Computational notes on a minibinder for UPF0305 protein HVN34_00205

The target is UPF0305 protein HVN34_00205 from Methanobacteriaceae; the sequence used may be one domain of it.

Target: MKTSKLLLRLQHDIEPYKSKVKSNPNCLDVNNKSVQCAVSRYNLQNFHEILDLSPDEVSGDVDVEKLHDLENRVEGYFELHGPVDEEFKEFIKLICIYLTFMAHKPLHPPGIEFGDGTTVYQEGDNYYCTAKKLHIDEEYGLCRCCVACVKEVI

Starting minibinder, 92 residues: MRSRLSSSARRRFLFRRLKRLASKHLDEEELYRFIRHFLYNAFGDPFSDGSEEEQRRAEYERLKRQLRKDFPGLDDETVKELARLQVEIVFV

Structure prediction before any mutation:
């Protein structure tokens, strides 16, 4: 599938969320390092990026089997661990597709600090996640789709 | 009441408390699943326009439901305390 075709699909599918996306004032402060706010800012930023992109700004092809695998993992992950909220699940699915196949950015924002001190960071052209090894074997785990490389903390 | 110490230090302190409490009630496999559940169970909610207090309350209720679903052997007081600690960690 052409990446530009997938972008047009994402833009069509995410368009209804324009009236539902809201700005949380506490999450607009980039100095607020809480996981909840960091992820909310990232999702909001990526939502706007999807809407602002032109098909001319994306190229290449997306592997349909990898796309379906990501979609299935989001479905399974929400069934096991997520809220009972179909609308939110569909929104997150669209964000994850964008991050993985178009932006090539991690599923969690660089600079995030999880409760145990694990993080996501960029070094040169690559992203690294010190939490990923713990989660790579999780059933319906999204880490297998994440572009961040495993980084072990000694 | 929010700590006046570093958010990073408070987050790690709360995580250690959460892990200690969970380990008293969960076996090794269950504890492993619980820890993984916590680290990635913060999706962010750009749809919310509520106060932080309202968002914390909504997350607390969601986490209790998830804990009862995932760990049906936990008593209600343990579920409440685990959920309360999880909310504190993700909003610090």
């Amino acid at each position: 599938m052409k990446t530009s075709k997938l972008l047009l699909r994402l833009q069509h599918d995410i368009e209804p969320y324009k009236s539902k996306v809201k700005s949380n004032p506490n999450c607009l402060d980039v100095n607020n390092k809480s996981v909840q706010c960091a992820v909310s800012r990232y999702n909001l930023q990526n939502f706007h990026e999807i809407l602002d992109l032109s098909p001319d700004e994306v190229s290449g092809d997306v592997d349909v089997e990898k796309l379906h695998d990501l979609e299935n993992r989001v479905e399974g992950y929400f069934e096991l661990h997520g809220p009972v909220d179909e609308e939110f699940k569909e929104f997150i699915k669209l964000i994850c597709i964008y991050l993985t196949f178009m932006a090539h950015k991690p599923l969690h924002p660089p600079g995030i600090e999880f409760g145990d001190g694990t993080t996501v960071y960029q070094e040169g052209d690559n992203y690294y996640c010190t939490a990923k090894k713990l989660h790579i074997d999780e059933e319906y785990g999204l880490c297998r789709c994440c572009v961040a490389c495993v980084k072990e903390v000694i | 009441m929010r700590s006046r110490l570093s958010s990073s230090a408070r987050r790690r302190f709360l995580f250690r408390r959460l892990k200690r409490l969970a380990s008293k009630h969960l076996d090794e496999e269950e504890l492993y699943r619980f820890i993984r559940h916590f680290l990635y169970n913060a999706f962010g909610d750009p749809f919310s326009d509520g106060s932080e207090e309202e968002q914390r309350r909504a997350e607390y209720e969601r986490l209790k439901r998830q804990l009862r679903k995932d760990f049906p052997g936990l008593d209600d007081e343990t579920v409440k305390e685990l959920a309360r600690l999880q909310v504190e960690i993700v909003f610090v």

Every structure and every verdict on binding here is computed; nothing has been measured.

The starting design serves as the first reference, and the first variant carries Leu39→Asn/Ser48→Gln. Incorporating Leu39→Asn/Ser48→Gln is predicted to reduce affinity. Leu39, in the loop after helix 2, lies against the target's Phe114, Asp116 and His135; Asn39 keeps only a hydrogen bond to Asp116. Residue 48, further along the loop, grazes the target's Lys22 and Asn24 before and after. Probably the polar contact does not repay the lost nonpolar packing. The reference stays.

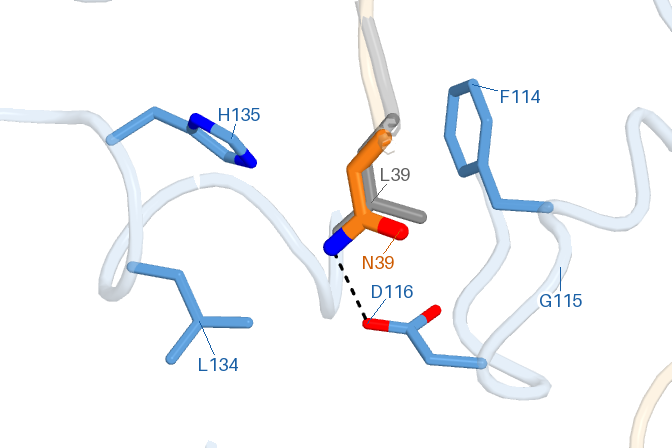
Leu39→Asn, with the old side chain in gray, the new one in orange, and target residues including Phe114, Asp116 and His135 in blue. Dashes in these pictures mark polar contacts in a single prediction; the discussion ignores those that don't recur across predictions.

The next variant combines Arg12→His/Phe47→Tyr/Arg62→Lys. Its binding is predicted to be far worse than that of the reference. In the reference, loop residue Phe47 is surrounded by the target's Tyr17, Lys20, Val21, Phe88 and Phe91, Arg62 on helix 3 rests on Pro83, and Arg12 on helix 1 only brushes Glu113 and Gly115. None of the new side chains settles into a reliable position, so the contacts cannot say which substitution does the harm. One possible factor is the polar hydroxyl that Tyr47 brings to a largely nonpolar pocket. The reference is unchanged.

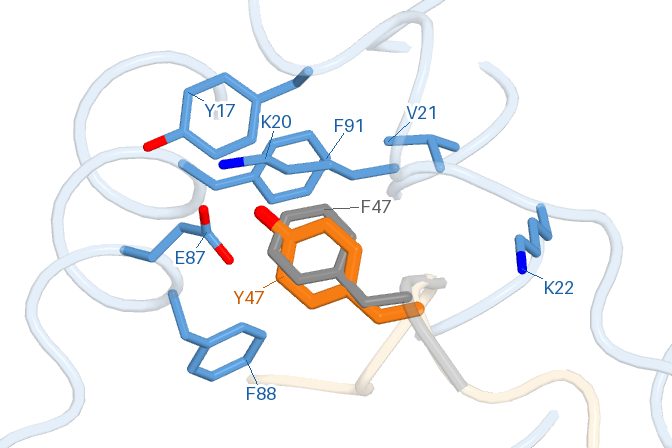
Phe47→Tyr, drawn with target residues Tyr17, Val21, Phe88 and Phe91.

Phe15→Lys/Gln66→Ser comes next. In simulations of the complex, this variant binds far less favorably than the reference. Phe15, on helix 1, covers the target's Gly115 and Asp116. Gln66, on helix 3, rests on His81 and its side chain hydrogen-bonds to the backbone of Leu80. The model places neither replacement with confidence. Lysine has a charge opposite to Asp116, but that is evidently not enough here; the loss of an aromatic surface may matter more. The reference stays.

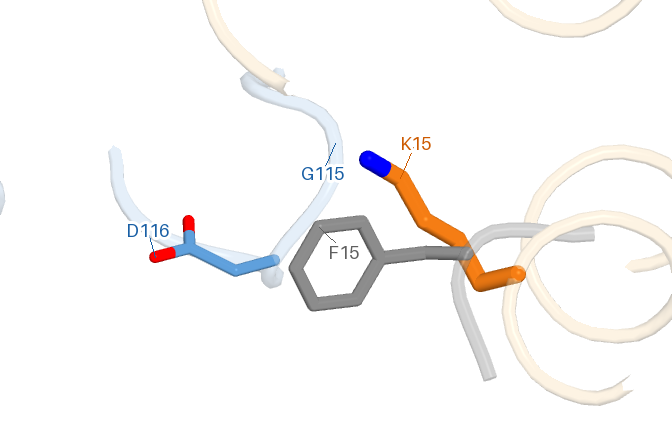
Phe15→Lys, drawn with target residues Gly115 and Asp116.

The following variant carries Tyr40→His/Phe47→Leu. With these two loop substitutions, the binder is predicted to bind the target more tightly. Tyr40 lies against the target's Tyr77, His135 and Cys143, with a backbone hydrogen bond to Tyr77. His40 instead sits among Phe114, Asp116, Ala131 and His135, and hydrogen-bonds to Asp116, Thr118 and His135. Leu47 keeps all of Phe47's neighbors and adds Glu87. Histidine's ability to be both polar and aromatic likely suits its mixed surroundings, though the two changes are not separated. Both are carried forward, so the reference now has His40 and Leu47.

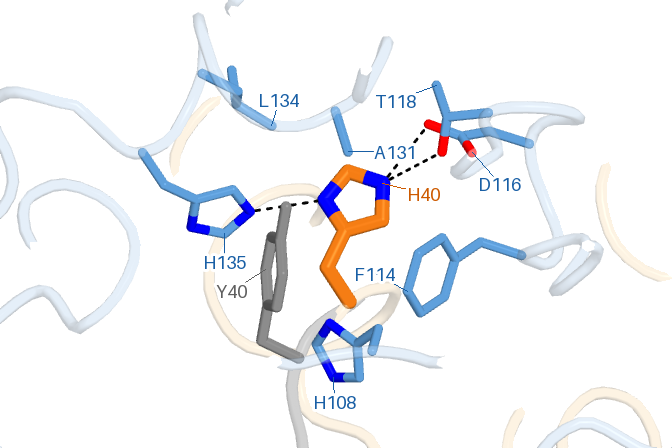
Tyr40→His, drawn with target residues including Phe114, Asp116, Thr118 and His135.

Asn41→Leu/Asp45→Phe/Gln55→Ser is tried on this new reference. Incorporating the three is predicted to reduce affinity. In the loop, Asn41's side chain hydrogen-bonds to the target's Tyr77 and to the backbone of His81; Leu41 still touches both residues but can make neither bond. Phe45 leaves Phe88 for Cys27, Gln36, Cys37 and Ser40. On helix 3, Ser55 loses Gln55's hydrogen bond to Gln36. The lost polar partners probably contribute, in unknown shares. The reference stays.

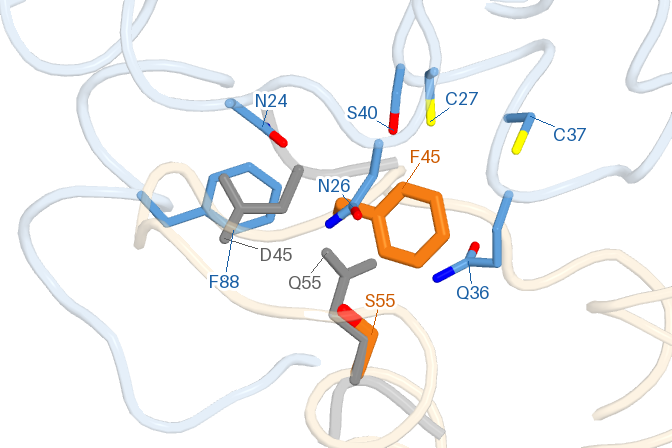
Asp45→Phe and Gln55→Ser, drawn with target residues including Asn24, Cys27, Gln36 and Phe88.

Two neighboring loop residues change in Phe43→His/Gly44→Gln. Binding of this variant is predicted to be far worse than that of the reference. Phe43 is buried against the target's Tyr77, Phe78, Gly82, Pro83 and Phe88, whereas His43 only skims His81 and Val84. Gly44 gives up its backbone hydrogen bond to Asn43, and Gln44 leans on Gln36 instead. A smaller, more polar ring seems a poor substitute for phenylalanine in this greasy site, but the change at 44 may also count. The reference is kept.

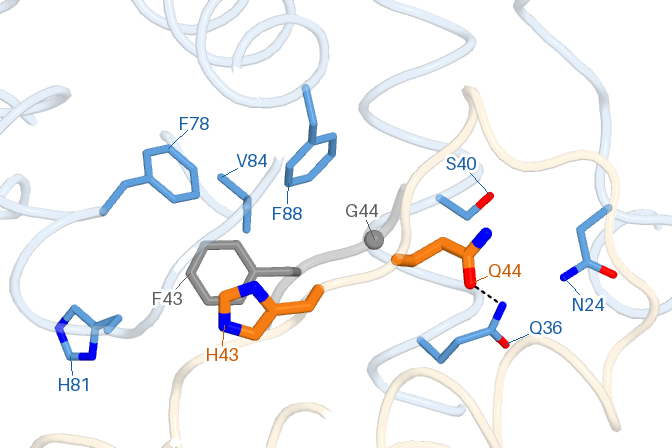
Phe43→His and Gly44→Gln, drawn with target residues including Gln36, Phe78, His81 and Phe88.

The next variant pairs Phe15→Leu on helix 1 with Phe91→Tyr on helix 4. In the modelled complex it binds far less favorably than the reference. Leu15 still reaches the target's Gly115 but no longer Asp116, and Tyr91 loses the steady contact that Phe91 has with Gln36. Ser8's hydrogen bond to Glu113 also disappears. Leucine is smaller than phenylalanine and probably covers less of the surface; the contacts do not explain why Tyr91 lets go. The reference does not change.

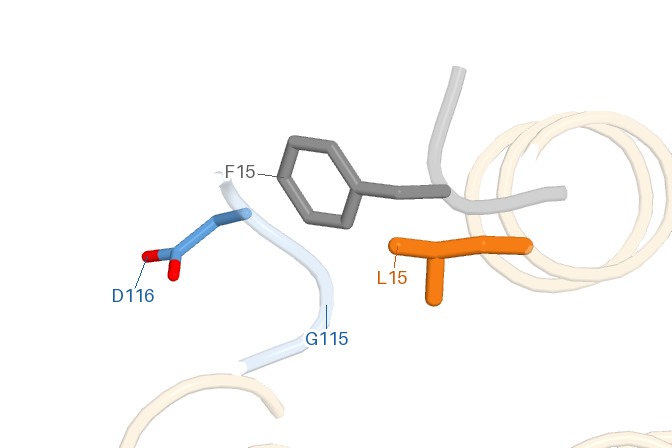
Phe15→Leu, drawn with target residues Gly115 and Asp116.

Phe43→Tyr/Arg62→Lys follows. With this pair, the binder is expected to bind the target less tightly. Tyr43 abandons the cluster around the target's Tyr77, Phe78 and Phe88 and merely brushes Gln36. Arg62, which rests on Pro83 and uses its side chain to hydrogen-bond to the backbone of His81, gives way to a lysine with no lasting contact. The added hydroxyl plausibly disfavors the nonpolar site, but the Lys62 change is mixed in. The reference stays.

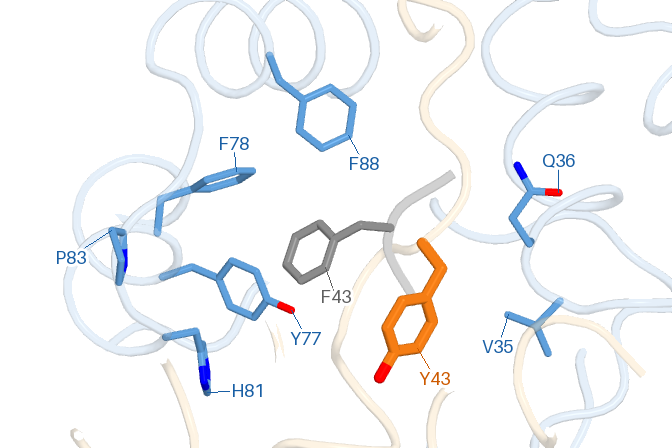
Phe43→Tyr, drawn with target residues including Gln36, Tyr77, Phe78 and Phe88.

A triple loop variant, Leu39→Asn/Phe43→Tyr/Leu47→Phe, is next. Incorporating it is predicted to reduce affinity. Asn39 hydrogen-bonds to the target's Asp116 and His135 but leaves Gly115. Tyr43 this time stays against Tyr77 and Phe88, while losing Phe78, Gly82 and Pro83. Phe47 has exactly the neighbors of Leu47, so its contacts give no reason for the decline. Added polarity at 39 and 43 is the likelier cause. The reference remains in place.

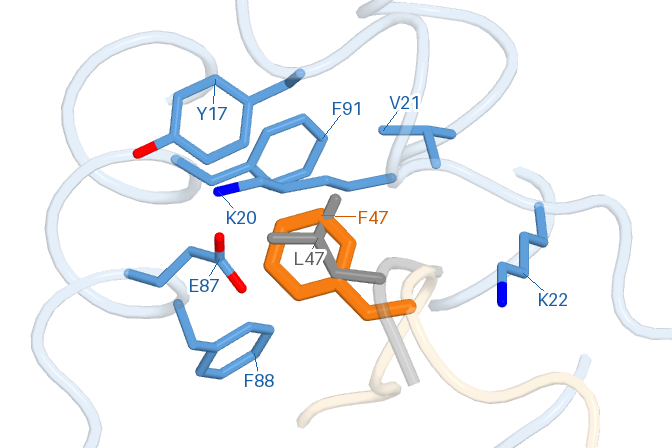
Leu47→Phe, drawn with target residues including Tyr17, Val21, Phe88 and Phe91.

His37→Asn/Gly44→Leu is tested next. Binding is predicted to be far worse than that of the reference. His37, on helix 2, rests on the target's His81 and hydrogen-bonds to Glu138; Asn37 keeps only the first contact. Leu44 loses glycine's backbone hydrogen bond to Asn43 and gains just a glancing touch on Val39 and Phe88. His40 also loses its bonds to Asp116 and Thr118. A side chain at 44 may be too bulky for the loop, though Asn37 could share the blame. The reference stays.

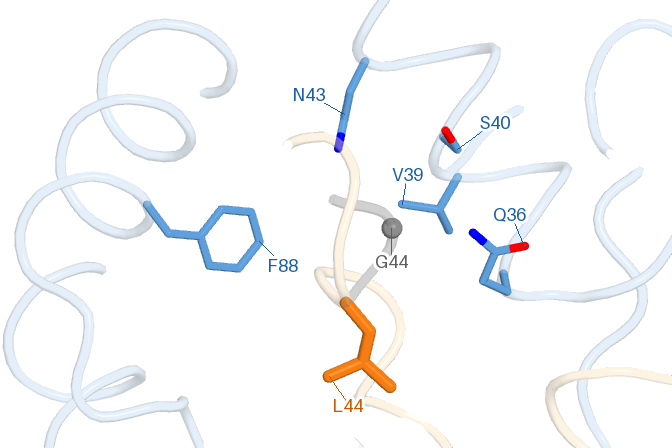
Gly44→Leu, drawn with target residues including Gln36, Val39, Asn43 and Phe88.

The next variant has Leu39→Trp/Asp45→Thr. In simulations of the complex, it binds far less favorably than the reference. Leu39 lies against the target's Gly115 and Asp116; Asp45 touches Phe88, with the like-charged Asp85 nearby. Neither new side chain has a dependable position, so the contacts do not explain the result. Tryptophan's size is one plausible problem, and removing the negative charge at 45 brings no visible rescue. The reference is retained.

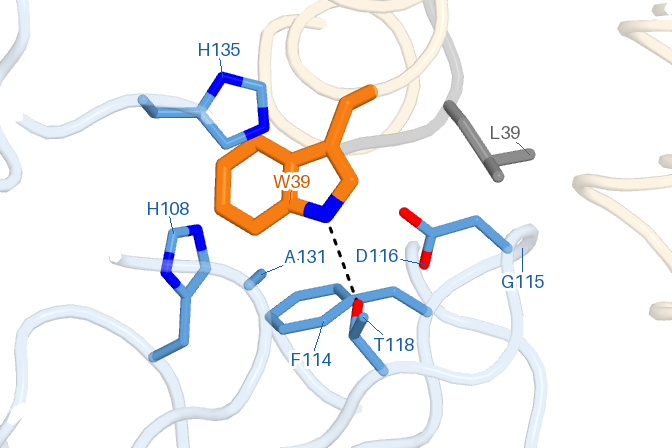
Leu39→Trp, drawn with target residues including Phe114, Gly115, Asp116 and His135.

Ser7→Arg/Leu47→Lys adds two positive charges. This binder is predicted to bind the target less tightly. Arg7, on helix 1, gains a hydrogen bond to the target's Asn32, where Ser7 has no steady contact. Lys47 forms a salt bridge with Glu87 and still touches Lys20, but loses Tyr17, Val21, Phe88 and Phe91. The single salt bridge probably does not make up for that nonpolar packing. The reference stays.

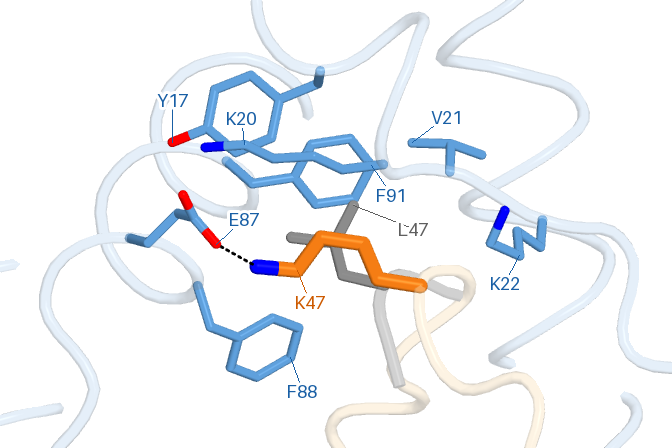
Leu47→Lys, drawn with target residues including Tyr17, Glu87, Phe88 and Phe91.

Asp45→Ile/Pro46→Leu comes next. Incorporating this pair is predicted to reduce affinity greatly. Pro46 sits against the target's Asn43, Leu44 and Phe91 and shares a backbone-to-backbone hydrogen bond with Lys22. Neither Ile45 nor Leu46 is placed reliably, so the contacts leave the cause open. Losing proline's rigidity may loosen the loop. The reference does not move.

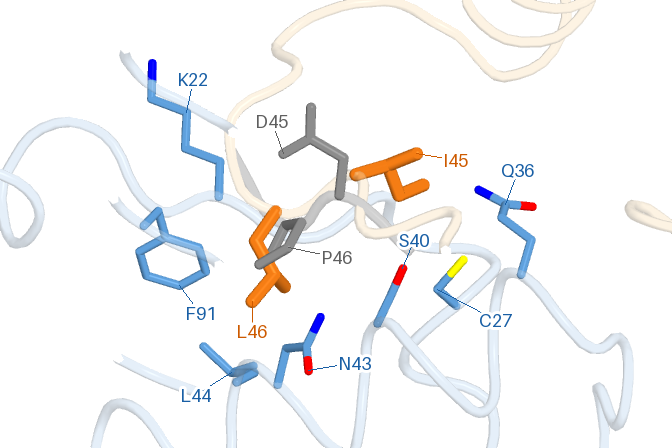
Asp45→Ile and Pro46→Leu, drawn with target residues including Lys22, Asn43, Leu44 and Phe91.

The next variant carries Leu39→Ile/Ser48→Asp. Its binding is predicted to be better than that of the reference. Ile39 rests on the same target residues as Leu39, Gly115 and Asp116. Asp48 only grazes Lys22 and Asn24, and Gln66 newly settles on His81. These small shifts hardly explain the gain; a mild attraction between Asp48 and Lys22 is possible. Both substitutions join the reference.

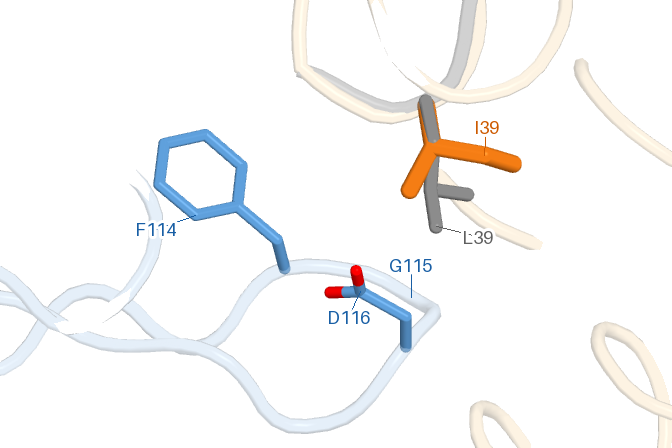
Leu39→Ile, drawn with target residues Phe114, Gly115 and Asp116.

His37→Arg/Asn41→His/Val92→Ala is then tried. In the modelled complex, it binds about as favorably as the reference. Arg37 still touches the target's His81 but loses Glu138. His41 keeps the hydrogen bond to Tyr77 and gives up the one to the backbone of His81. Residue 92, near the end of the chain, hardly meets the target either way. Elsewhere Arg12 gains a salt bridge with Glu113, while Lys69 loses its bond to the backbone of Glu79. Gains and losses probably offset each other. None of the three is carried forward.

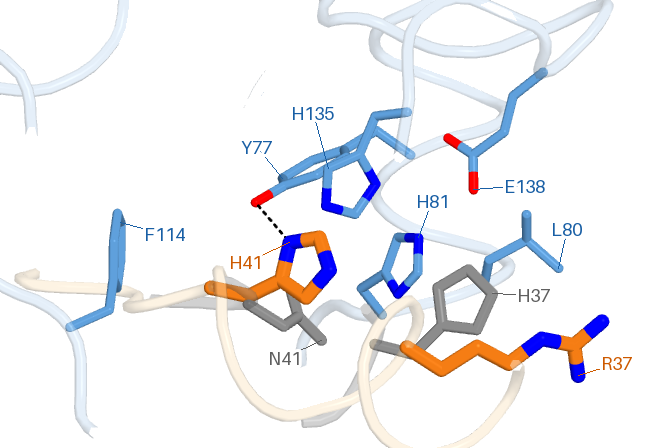
His37→Arg and Asn41→His, drawn with target residues including Tyr77, His81 and Glu138.

Pro46→Tyr/Phe91→Asp follows. With these changes, the binder is predicted to bind the target far less tightly. Tyr46 reaches the target's Tyr17, Lys20, Val21, Phe88 and Phe91 and hydrogen-bonds to Glu87, but the backbone pairing with Lys22 is gone. Asp91 loses Gln36 and only brushes Ser34. The new contacts at 46 evidently do not compensate; swapping an aromatic residue for a charged one at 91 may add to the loss. The reference stays.

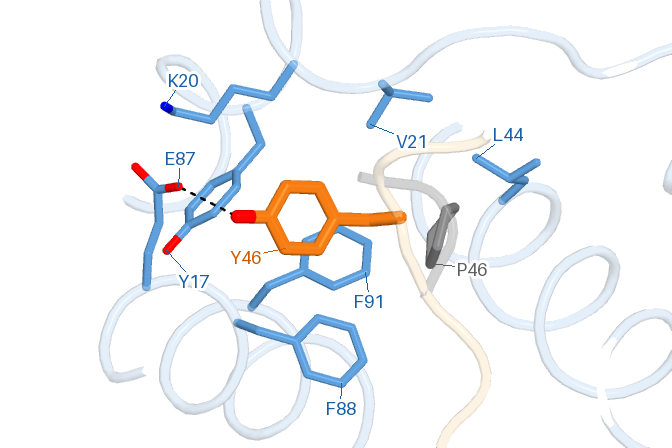
Pro46→Tyr, drawn with target residues including Tyr17, Val21, Glu87 and Phe88.

Asn41→His/Gln66→Leu/Val90→Asn is next. Incorporating these three is predicted to boost affinity. His41 again bonds to the target's Tyr77 and rests on both Tyr77 and His81. Leu66 gives up the hydrogen bond to the backbone of Leu80 but keeps its place on His81. Asn90, on helix 4, preserves the backbone pairing with Val35 and Gln36 and adds packing against Val35. The benefit may come from better packing, but cannot be assigned to one residue. All three enter the reference.

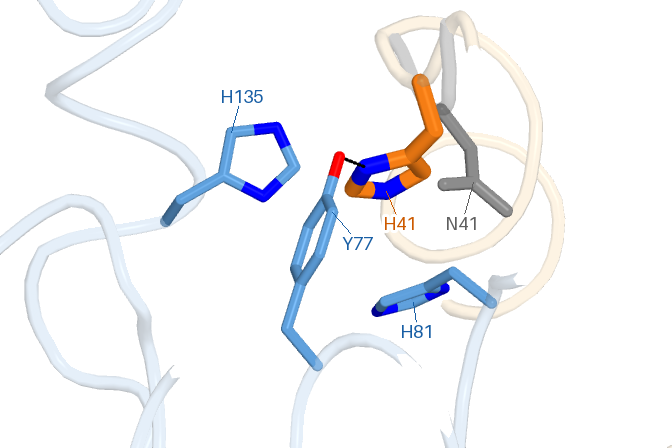
Asn41→His, drawn with target residues Tyr77, His81 and His135.

The next variant carries Ile35→Glu/Asp45→Tyr. Its binding is predicted to be far worse than that of the reference. Ile35, on helix 2, lightly touches the target's Leu134; Glu35 has no steady contact. Tyr45 gains packing on Pro83 and a backbone hydrogen bond to Ser40, and keeps Phe88. Meanwhile Arg36 loses its salt bridges with Asp137 and Glu138. A negative charge beside Arg36 probably disturbs those bridges, though Tyr45 is not cleared. The reference stands.

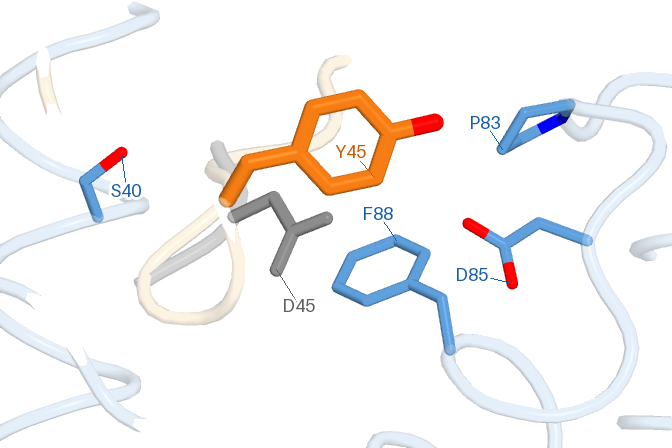
Asp45→Tyr, drawn with target residues Ser40, Pro83, Asp85 and Phe88.

The best design is therefore the reference with Ile39, His40, His41, Leu47, Asp48, Leu66 and Asn90. It is predicted to bind far better than the starting design.

Final design: MRSRLSSSARRRFLFRRLKRLASKHLDEEELYRFIRHFIHHAFGDPLDDGSEEEQRRAEYERLKRLLRKDFPGLDDETVKELARLQVEINFV

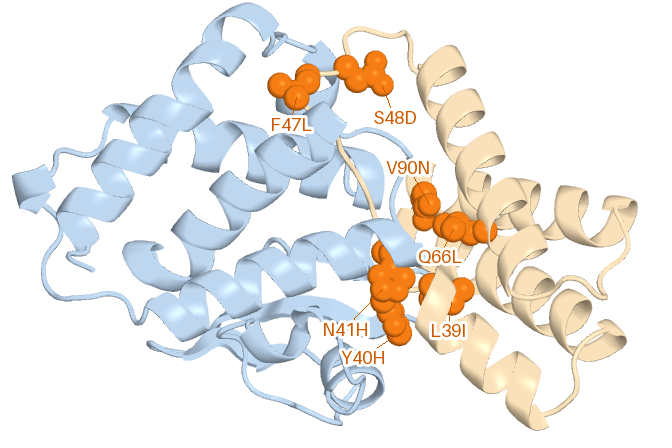
The whole final complex, with the target in pale blue, the binder in pale orange, and the side chains that differ from the start as orange spheres.

Taken together, the predictions favor a binder that fills this target's nonpolar hollows through the loop at 39 to 47 and meets its charged rim with matching polar groups. Position 43 favors phenylalanine, set among the target's Tyr77, Phe78, Pro83 and Phe88; tyrosine and histidine appear only in weaker variants. Position 47 favors a nonpolar side chain near Tyr17, Val21, Phe88 and Phe91. Leucine is in the best design, but its advantage over phenylalanine is never isolated. Position 39 favors a modest nonpolar residue, isoleucine or leucine, over asparagine or tryptophan.

Polar aromatic residues suit the neighboring spots: His40 meets Asp116, Thr118 and His135, and His41 meets Tyr77 and His81. Gly44 and Pro46 are best left alone, since every variant that changes either is predicted to be far worse. Asp45 is also best kept, despite the nearby Asp85, because all four replacements accompany losses. On the helices, the predictions favor Phe15 and Phe91, and arginine at 62 over lysine. Arg11 and Arg36, never varied, form salt bridges with Glu113 and with Asp137 and Glu138.

What to avoid is polarity or charge in the nonpolar hollows, extra bulk at 39 or 44, and new negative charge near Asp137 and Glu138. Most of these substitutions were tested in combination, so each lesson about a single position remains tentative.